The target is a DUF2190 family protein.

Target sequence: MAKSTFSGPVVSNNGFIQAGSNNIVEITADTTLTFNDHAGRIIEVNDADGVITLPSIKSGELGAKYTFFIGTAITGKIKTDGTDKYVGSIMVGVDDGSKKAFVPGATNDVIDMNDGTKGGKVGSFIEITALATAEYMVQGLLIGSGSVATPFADS

Starting binder: DEEQFKEALLNPVLQYLMRKILYDTLKDRDVYTFGGYRAEIYKGEKEGEYFLYVYDKNGEEVLAARALIKRDGPNEATVTYEYLN

The two are predicted to dock like this:
């Protein structure tokens, strides 16, 4: 597939129309993501036990954003390939007027959901951005249940 | 409905606030802008108490809330809140 490259910012006074089904990418099985196929897109996760692996961060790919919507409740993982770690935060919410926030530990490179205390219920949402060398920035609100615990883990 | 709208405004502010607390980067007069809204965050009199005010693009207050935040460990915190408006 051909791509267009611009050497500077693109200005549009009237916005952009992005046509076609390529704006939403569905995942139904274990998947290793690529910059070319998944960056800038909404990834609908419909894999109840899926393992999703982010690509290693390359210098030309800083700022790439991978957006995940959990369409089927998941006991599964969003992980790096081991070369990059997470920074940022995830909130896990339940329906009682309180929420819990987690930041990753120094070596955490897995978001481990369990359709429960670590989130992963339908409607859970995560954005992951290639922030810097070896760092994926995470922002998310997971739907969970029970006594919520950190979804962040080591591989 | 109005409760859903308040929660939609509150969640980004809580995510911002909780992250700033957990990374120890919260400023005395912290302001967070998102989606055309502006949130002002004030530390309350009690430990872990914060007051959150959100204004729309016209400067109208659309959310007021009191948050109590307890740090449960180095990488996690719990918030409870009540609306003031």
């Amino acid at each position: 597939m051909a791509k267009s490259t611009f050497s500077g910012p693109v200005v549009s006074n009237n916005g952009f129309i992005q046509a076609g089904s390529n704006n939403i990418v569905e995942i139904t099985a274990d998947t290793t993501l690529t910059f070319n196929d998944h960056a800038g897109r909404i990834i609908e996760v419909n894999d109840a036990d899926g393992v999703i692996t982010l690509p290693s961060i390359k210098s030309g790919e800083l700022g790439a954003k991978y957006t995940f919507f959990i369409g089927t409740a998941i006991t599964g993982k969003i992980k790096t390939d081991g070369t990059d770690k997470y920074v940022g935060s995830i909130m896990v919410g339940v329906d009682d007027g309180s929420k819990k926030a987690f930041v990753p530990g120094a070596t955490n490179d897995v978001i481990d959901m369990n359709d429960g205390t670590k989130g992963g219920k339908v409607g859970s949402f995560i954005e992951i951005t290639a922030l810097a060398t070896a760092e994926y920035m995470v922002q998310g609100l997971l739907i969970g249940s029970g006594s919520v615990a950190t979804p962040f883990a080591d591989s | 409905d109005e409760e859903q709208f308040k929660e939609a405004l509150l969640n980004p502010v809580l995510q911002y606030l909780m992250r700033k607390i957990l990374y120890d980067t919260l400023k005395d007069r912290d302001v967070y802008t998102f989606g055309g809204y502006r949130a002002e965050i004030y530390k309350g009199e009690k430990e872990g108490e914060y007051f959150l005010y959100v204004y729309d693009k016209n400067g109208e207050e659309v959310l007021a809330a009191r948050a109590l935040i307890k740090r449960d460990g180095p990488n996690e915190a719990t918030v409870t809140y009540e609306y003031l408006n």

All structures and binding outcomes here are computed, not measured.

## Mutant 1: L14->V

L14->V is predicted to destabilize the complex, so the starting binder remains the reference, the best design so far. Both side chains touch target M91 from helix 1, but valine is shorter and less suited to a helix, which may spoil the fit. Binder Y81 also loses contact with target G97.

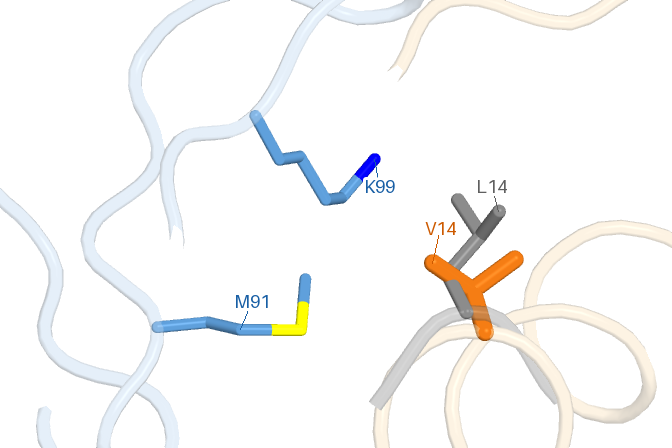
L14->V near target M91 and K99, with the old side chain gray, the new one orange and target residues blue. The close-ups each come from a single predicted structure, whose polar contacts are dashed; the discussion ignores those that don't recur across predictions.

## Mutant 2: N75->R

The N75->R variant is a stronger predicted binder and becomes the reference. This loop residue keeps its backbone hydrogen bond and packing with target V103, and now reaches target G105. The longer side chain probably helps by covering more surface, even though binder Y81 loses its contact with target G97.

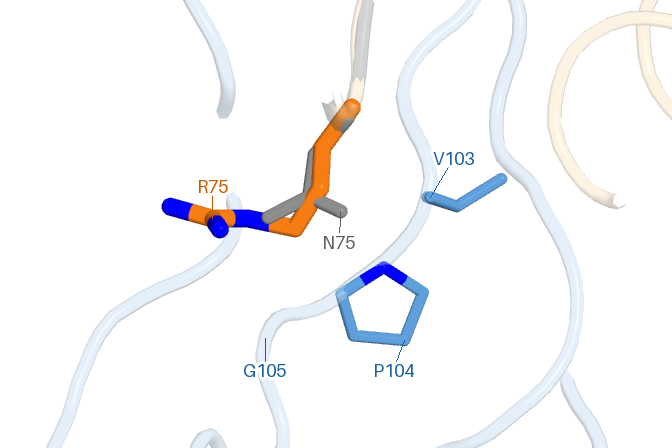
N75->R beside target V103, P104 and G105.

## Mutant 3: A77->D

With A77->D in place, modelled engagement of the target is far worse. The alanine, in strand 5, pairs backbone to backbone with target A101. The mutant has no reliable bound structure, but a likely problem is the cost of burying a charge where the two strands meet.

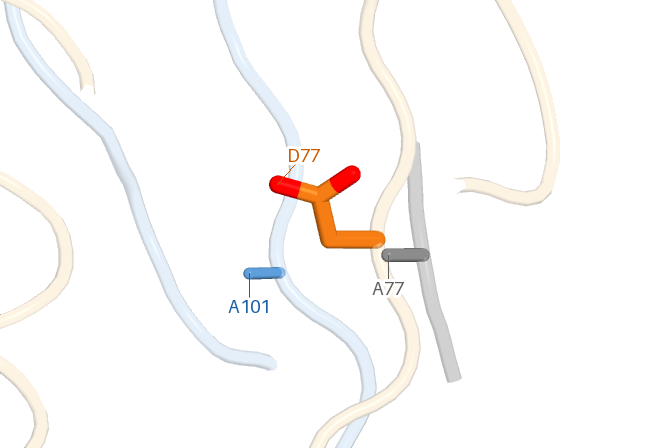
A77->D beside target A101.

## Mutant 4: N11->D

N11->D keeps predicted affinity about the same and is not carried forward. From helix 1, the asparagine only grazes target M91, K99 and L141. Aspartate forms a salt bridge with that lysine and rests against the leucine. Binder Q15, however, loses its hydrogen bond to the target G140 backbone, perhaps cancelling the gain.

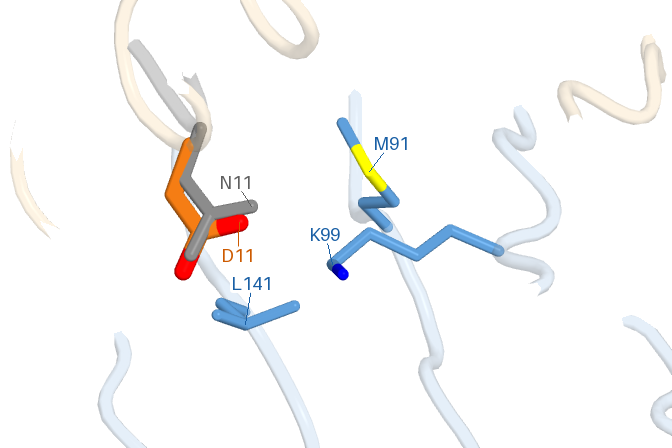
N11->D near target M91, K99 and L141.

## Mutant 5: R75->M + V79->W

The computed outcome of R75->M + V79->W is a greatly destabilized complex. In the reference, these positions make backbone hydrogen bonds to target V103 and K99, respectively. The mutant cannot be placed with confidence. Tryptophan may crowd the strand pairing, but this mutant cannot separate the two mutations.

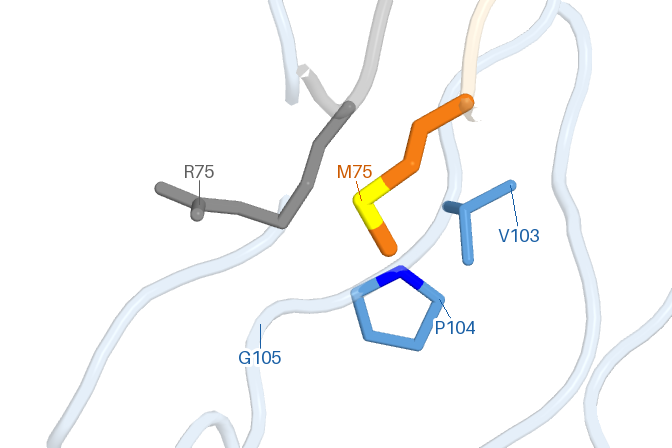
R75->M, one of the two mutations, near target V103, P104 and G105.

## Mutant 6: V79->M

The V79->M variant is expected to bind far more weakly than the reference. Methionine retains the backbone bond and packing with target K99, while binder Y81 loses a hydrogen bond to that lysine. The contacts only partly explain so large a drop. Possibly there is little room for a longer side chain here.

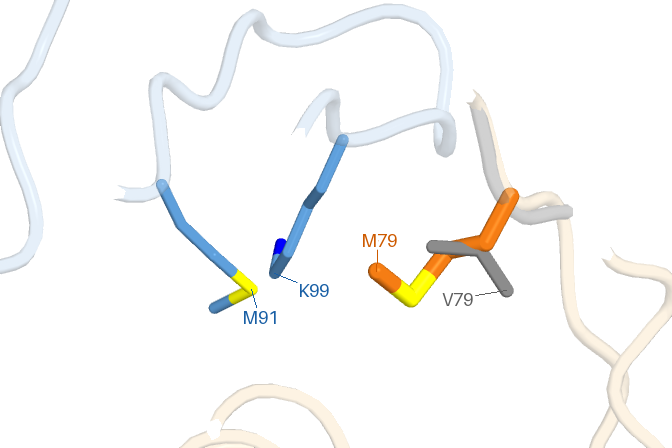
V79->M near target M91 and K99.

## Mutant 7: Q15->H

With Q15->H in place, the target is predicted to be engaged better, and the mutation joins N75->R in the reference. The helix 1 glutamine touches target M91 and bonds to the backbone of target G140. Histidine instead hydrogen-bonds to target S89 and lies along target S89, I90 and M91, suggesting that a flat, polar ring suits this strand.

Binder N11 gains contacts with target M91 and K99, as does binder M18 with target K100, although binder Y81 loses its hydrogen bond to K99.

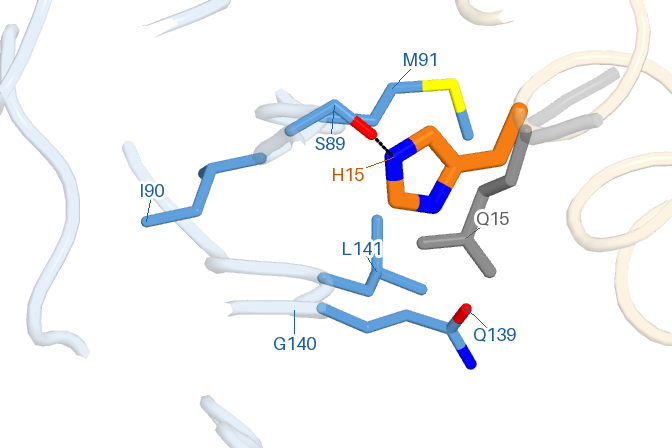
Q15->H among target S89, I90, M91, Q139, G140 and L141.

## Mutant 8: N11->D

On the new reference, N11->D leaves modelled affinity essentially unchanged and is not kept. The asparagine now already hydrogen-bonds to target K99. Aspartate makes a salt bridge instead and still touches target M91 and L141, apparently an even trade.

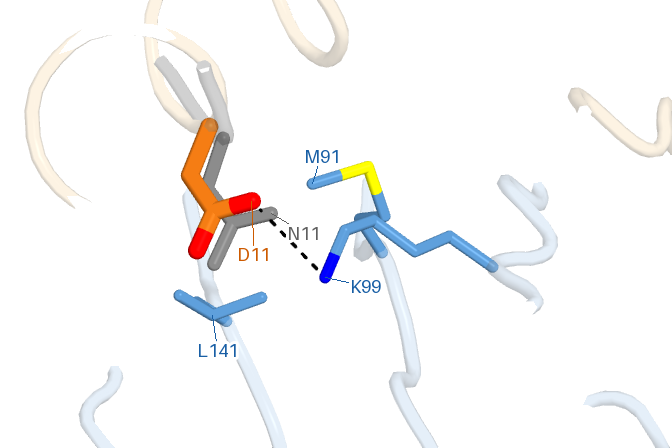
N11->D beside target M91, K99 and L141.

## Mutant 9: Q4->A

Q4->A leaves the predicted complex about as stable as before, so the reference stands. Neither residue makes a lasting target contact from this early part of helix 1, which probably explains the indifference.

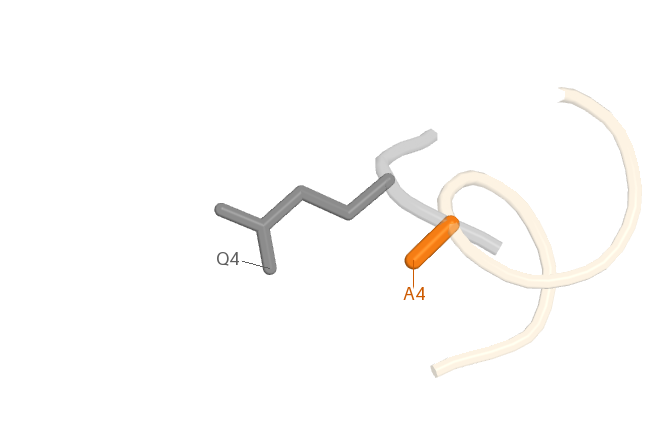
Q4->A, with no target residue close enough to show.

## Mutant 10: R75->K

The R75->K variant is about level with the reference in computed binding, so arginine stays. Lysine preserves the contacts with target V103 and G105 and adds target P104. Around target K100, binder D72 and E76 gain packing while binder T78 loses it. Either long, basic side chain seems to serve this loop.

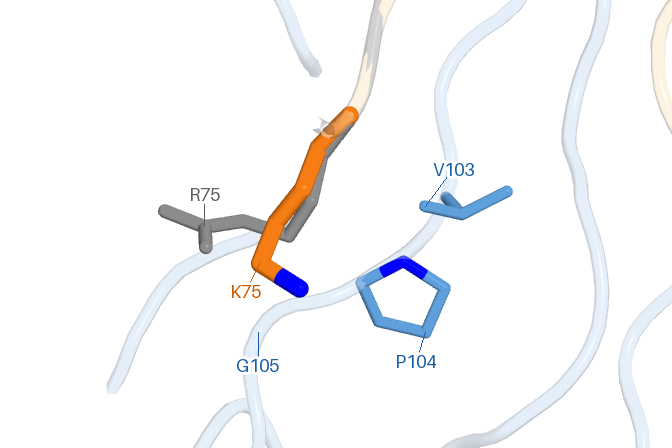
R75->K against target V103, P104 and G105.

## Mutant 11: Y23->F + Y81->F

With Y23->F + Y81->F in place, predicted engagement is worse than for the reference. Each mutation removes a hydroxyl. In helix 1, F23 still rests on target G88 and V103 but cannot hydrogen-bond to the G88 backbone. In strand 5, F81 largely loses its packing against target K99, and several helix contacts rearrange. Either missing hydroxyl, or both, could be responsible.

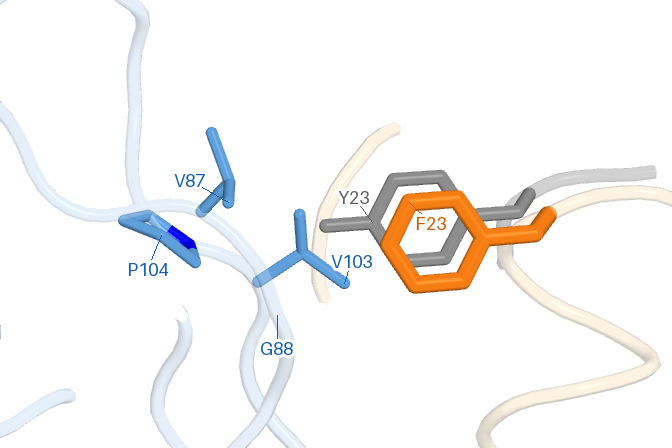
Y23->F, one of the two mutations, near target V87, G88, V103 and P104.

## Mutant 12: Y23->N

Here's what Y23->N does: it sharply lowers predicted affinity. Asparagine loses both the hydrogen bond and the packing at target G88, and only brushes target V103. Binder N11, L14 and Y81 each lose an interaction with target K99 as well. A short polar group apparently cannot replace the reach and surface of the ring.

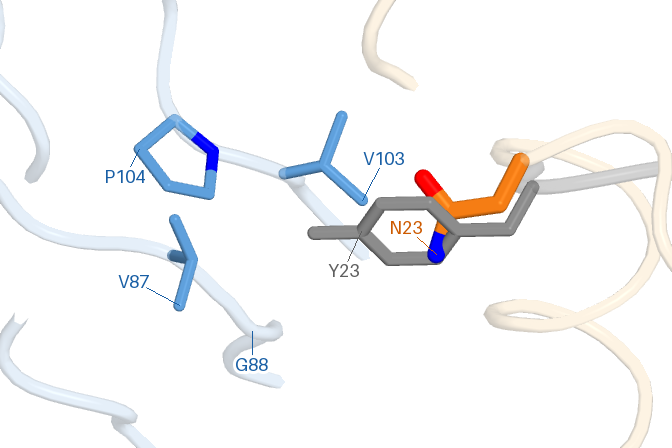
Y23->N near target V87, G88, V103 and P104.

## Mutant 13: E7->W

E7->W strongly destabilizes the modelled complex. The helix 1 glutamate forms a salt bridge with target K99, whereas tryptophan is uncharged and hardly meets it. Binder N11 also loses its hydrogen bond to that lysine and its contact with target M91. Pairing with the lysine's charge seems to matter more here than added bulk.

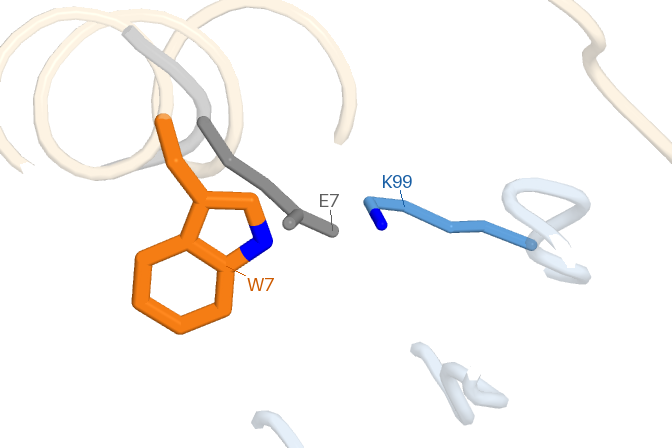
E7->W beside target K99.

## Mutant 14: N11->D + V79->A

The N11->D + V79->A variant is a stronger predicted binder, and both mutations enter the reference. Binder D11 forms a salt bridge with target K99, while A79 keeps its backbone bond to that residue but gives up the packing. Binder H15 now reaches target L141, and binder M18 reaches target M91 and K99.

Since N11->D alone is neutral on the same reference, V79->A makes the difference, though it may need the aspartate. A smaller side chain could let the helix settle closer, which also fits the poor results with methionine and tryptophan.

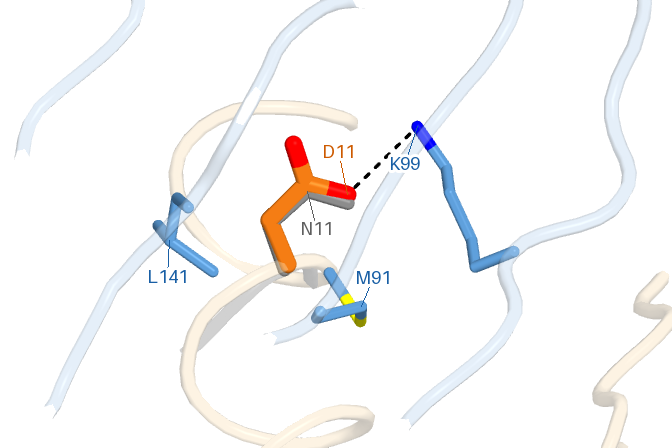
N11->D, one of the two mutations, near target M91, K99 and L141.

## Mutant 15: E76->P

With E76->P in place, computed engagement is far worse. The strand 5 glutamate lies against target K100 and F102 and forms a salt bridge with the lysine. No dependable complex emerges for the mutant. Proline removes the charge and may also distort the pairing strand.

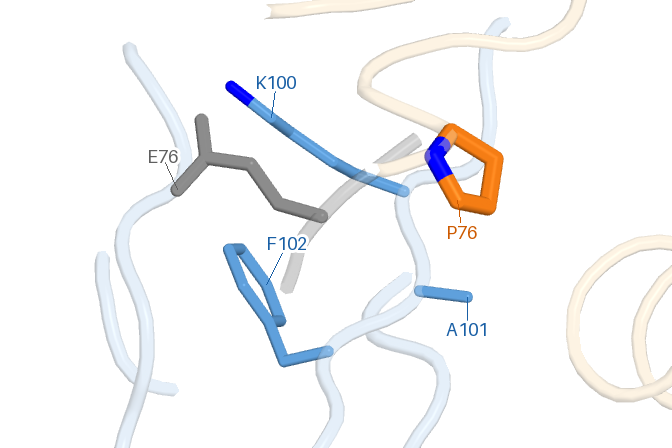
E76->P laid onto the earlier design's pose, near target K100, A101 and F102.

## Mutant 16: R19->M

R19->M has little effect on predicted affinity and is not adopted. Methionine keeps the helix 1 contact with target S89 but drops the hydrogen bond to target Q139. Binder P12 gains contact with target L141, and packing on target K100 shifts from binder D72 and E76 to T78. The lost bond seems dispensable, or is compensated.

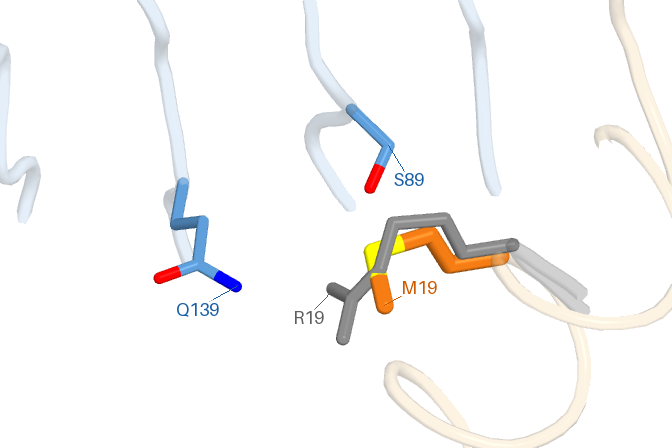
R19->M near target S89 and Q139.

## Mutant 17: E76->K

E76->K is predicted to destabilize the complex severely, so the reference stands. The mutant yields no trustworthy bound arrangement. Replacing the salt-bridge partner of target K100 with another lysine probably turns attraction into repulsion. Together with the proline result, this argues for an acid here.

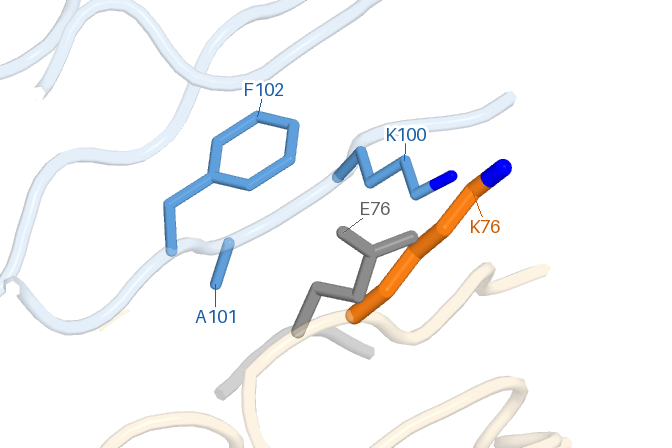
E76->K laid onto the earlier design's pose, near target K100, A101 and F102.

## What the predictions favor

The best design carries N11->D + Q15->H + N75->R + V79->A and is predicted to bind far better than the starting binder.

Final sequence: DEEQFKEALLDPVLHYLMRKILYDTLKDRDVYTFGGYRAEIYKGEKEGEYFLYVYDKNGEEVLAARALIKRDGPREATATYEYLN

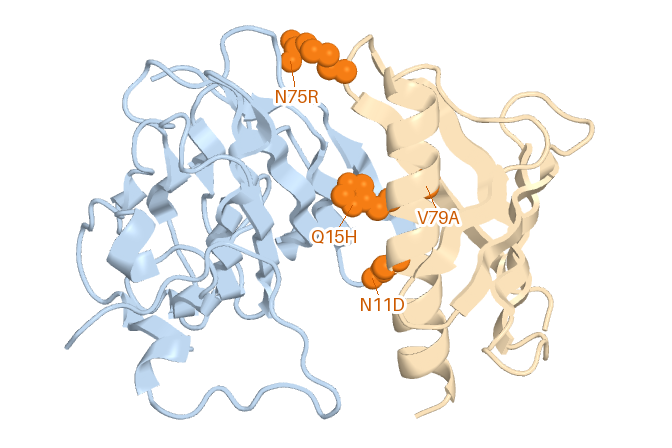
The final complex, with the target pale blue, the binder pale orange and the mutated side chains as orange spheres.

The predictions favor a binder that pairs its backbone with target K99, A101 and V103, here through positions 79, 77 and 75. Alanine suits 77 and 79, while loop position 75 benefits from the reach of arginine or lysine.

Along the binder helix, they favor leucine over valine at 14, histidine at 15 against target S89 to M91, and tyrosine at 23 against target G88 and V103. Binder M18 and L22 add hydrophobic packing, though neither is varied. Acids meet the target's lysines: binder E7 and D11 at K99, and binder D72 and E76 at K100. Binder positions 4 and 19 tolerate the changes tried.

The changes to avoid in the binder are extra bulk at 79, an acid at 77, a short polar residue at 23, removal of both hydroxyls at 23 and 81, and loss of the glutamate at 7 or 76.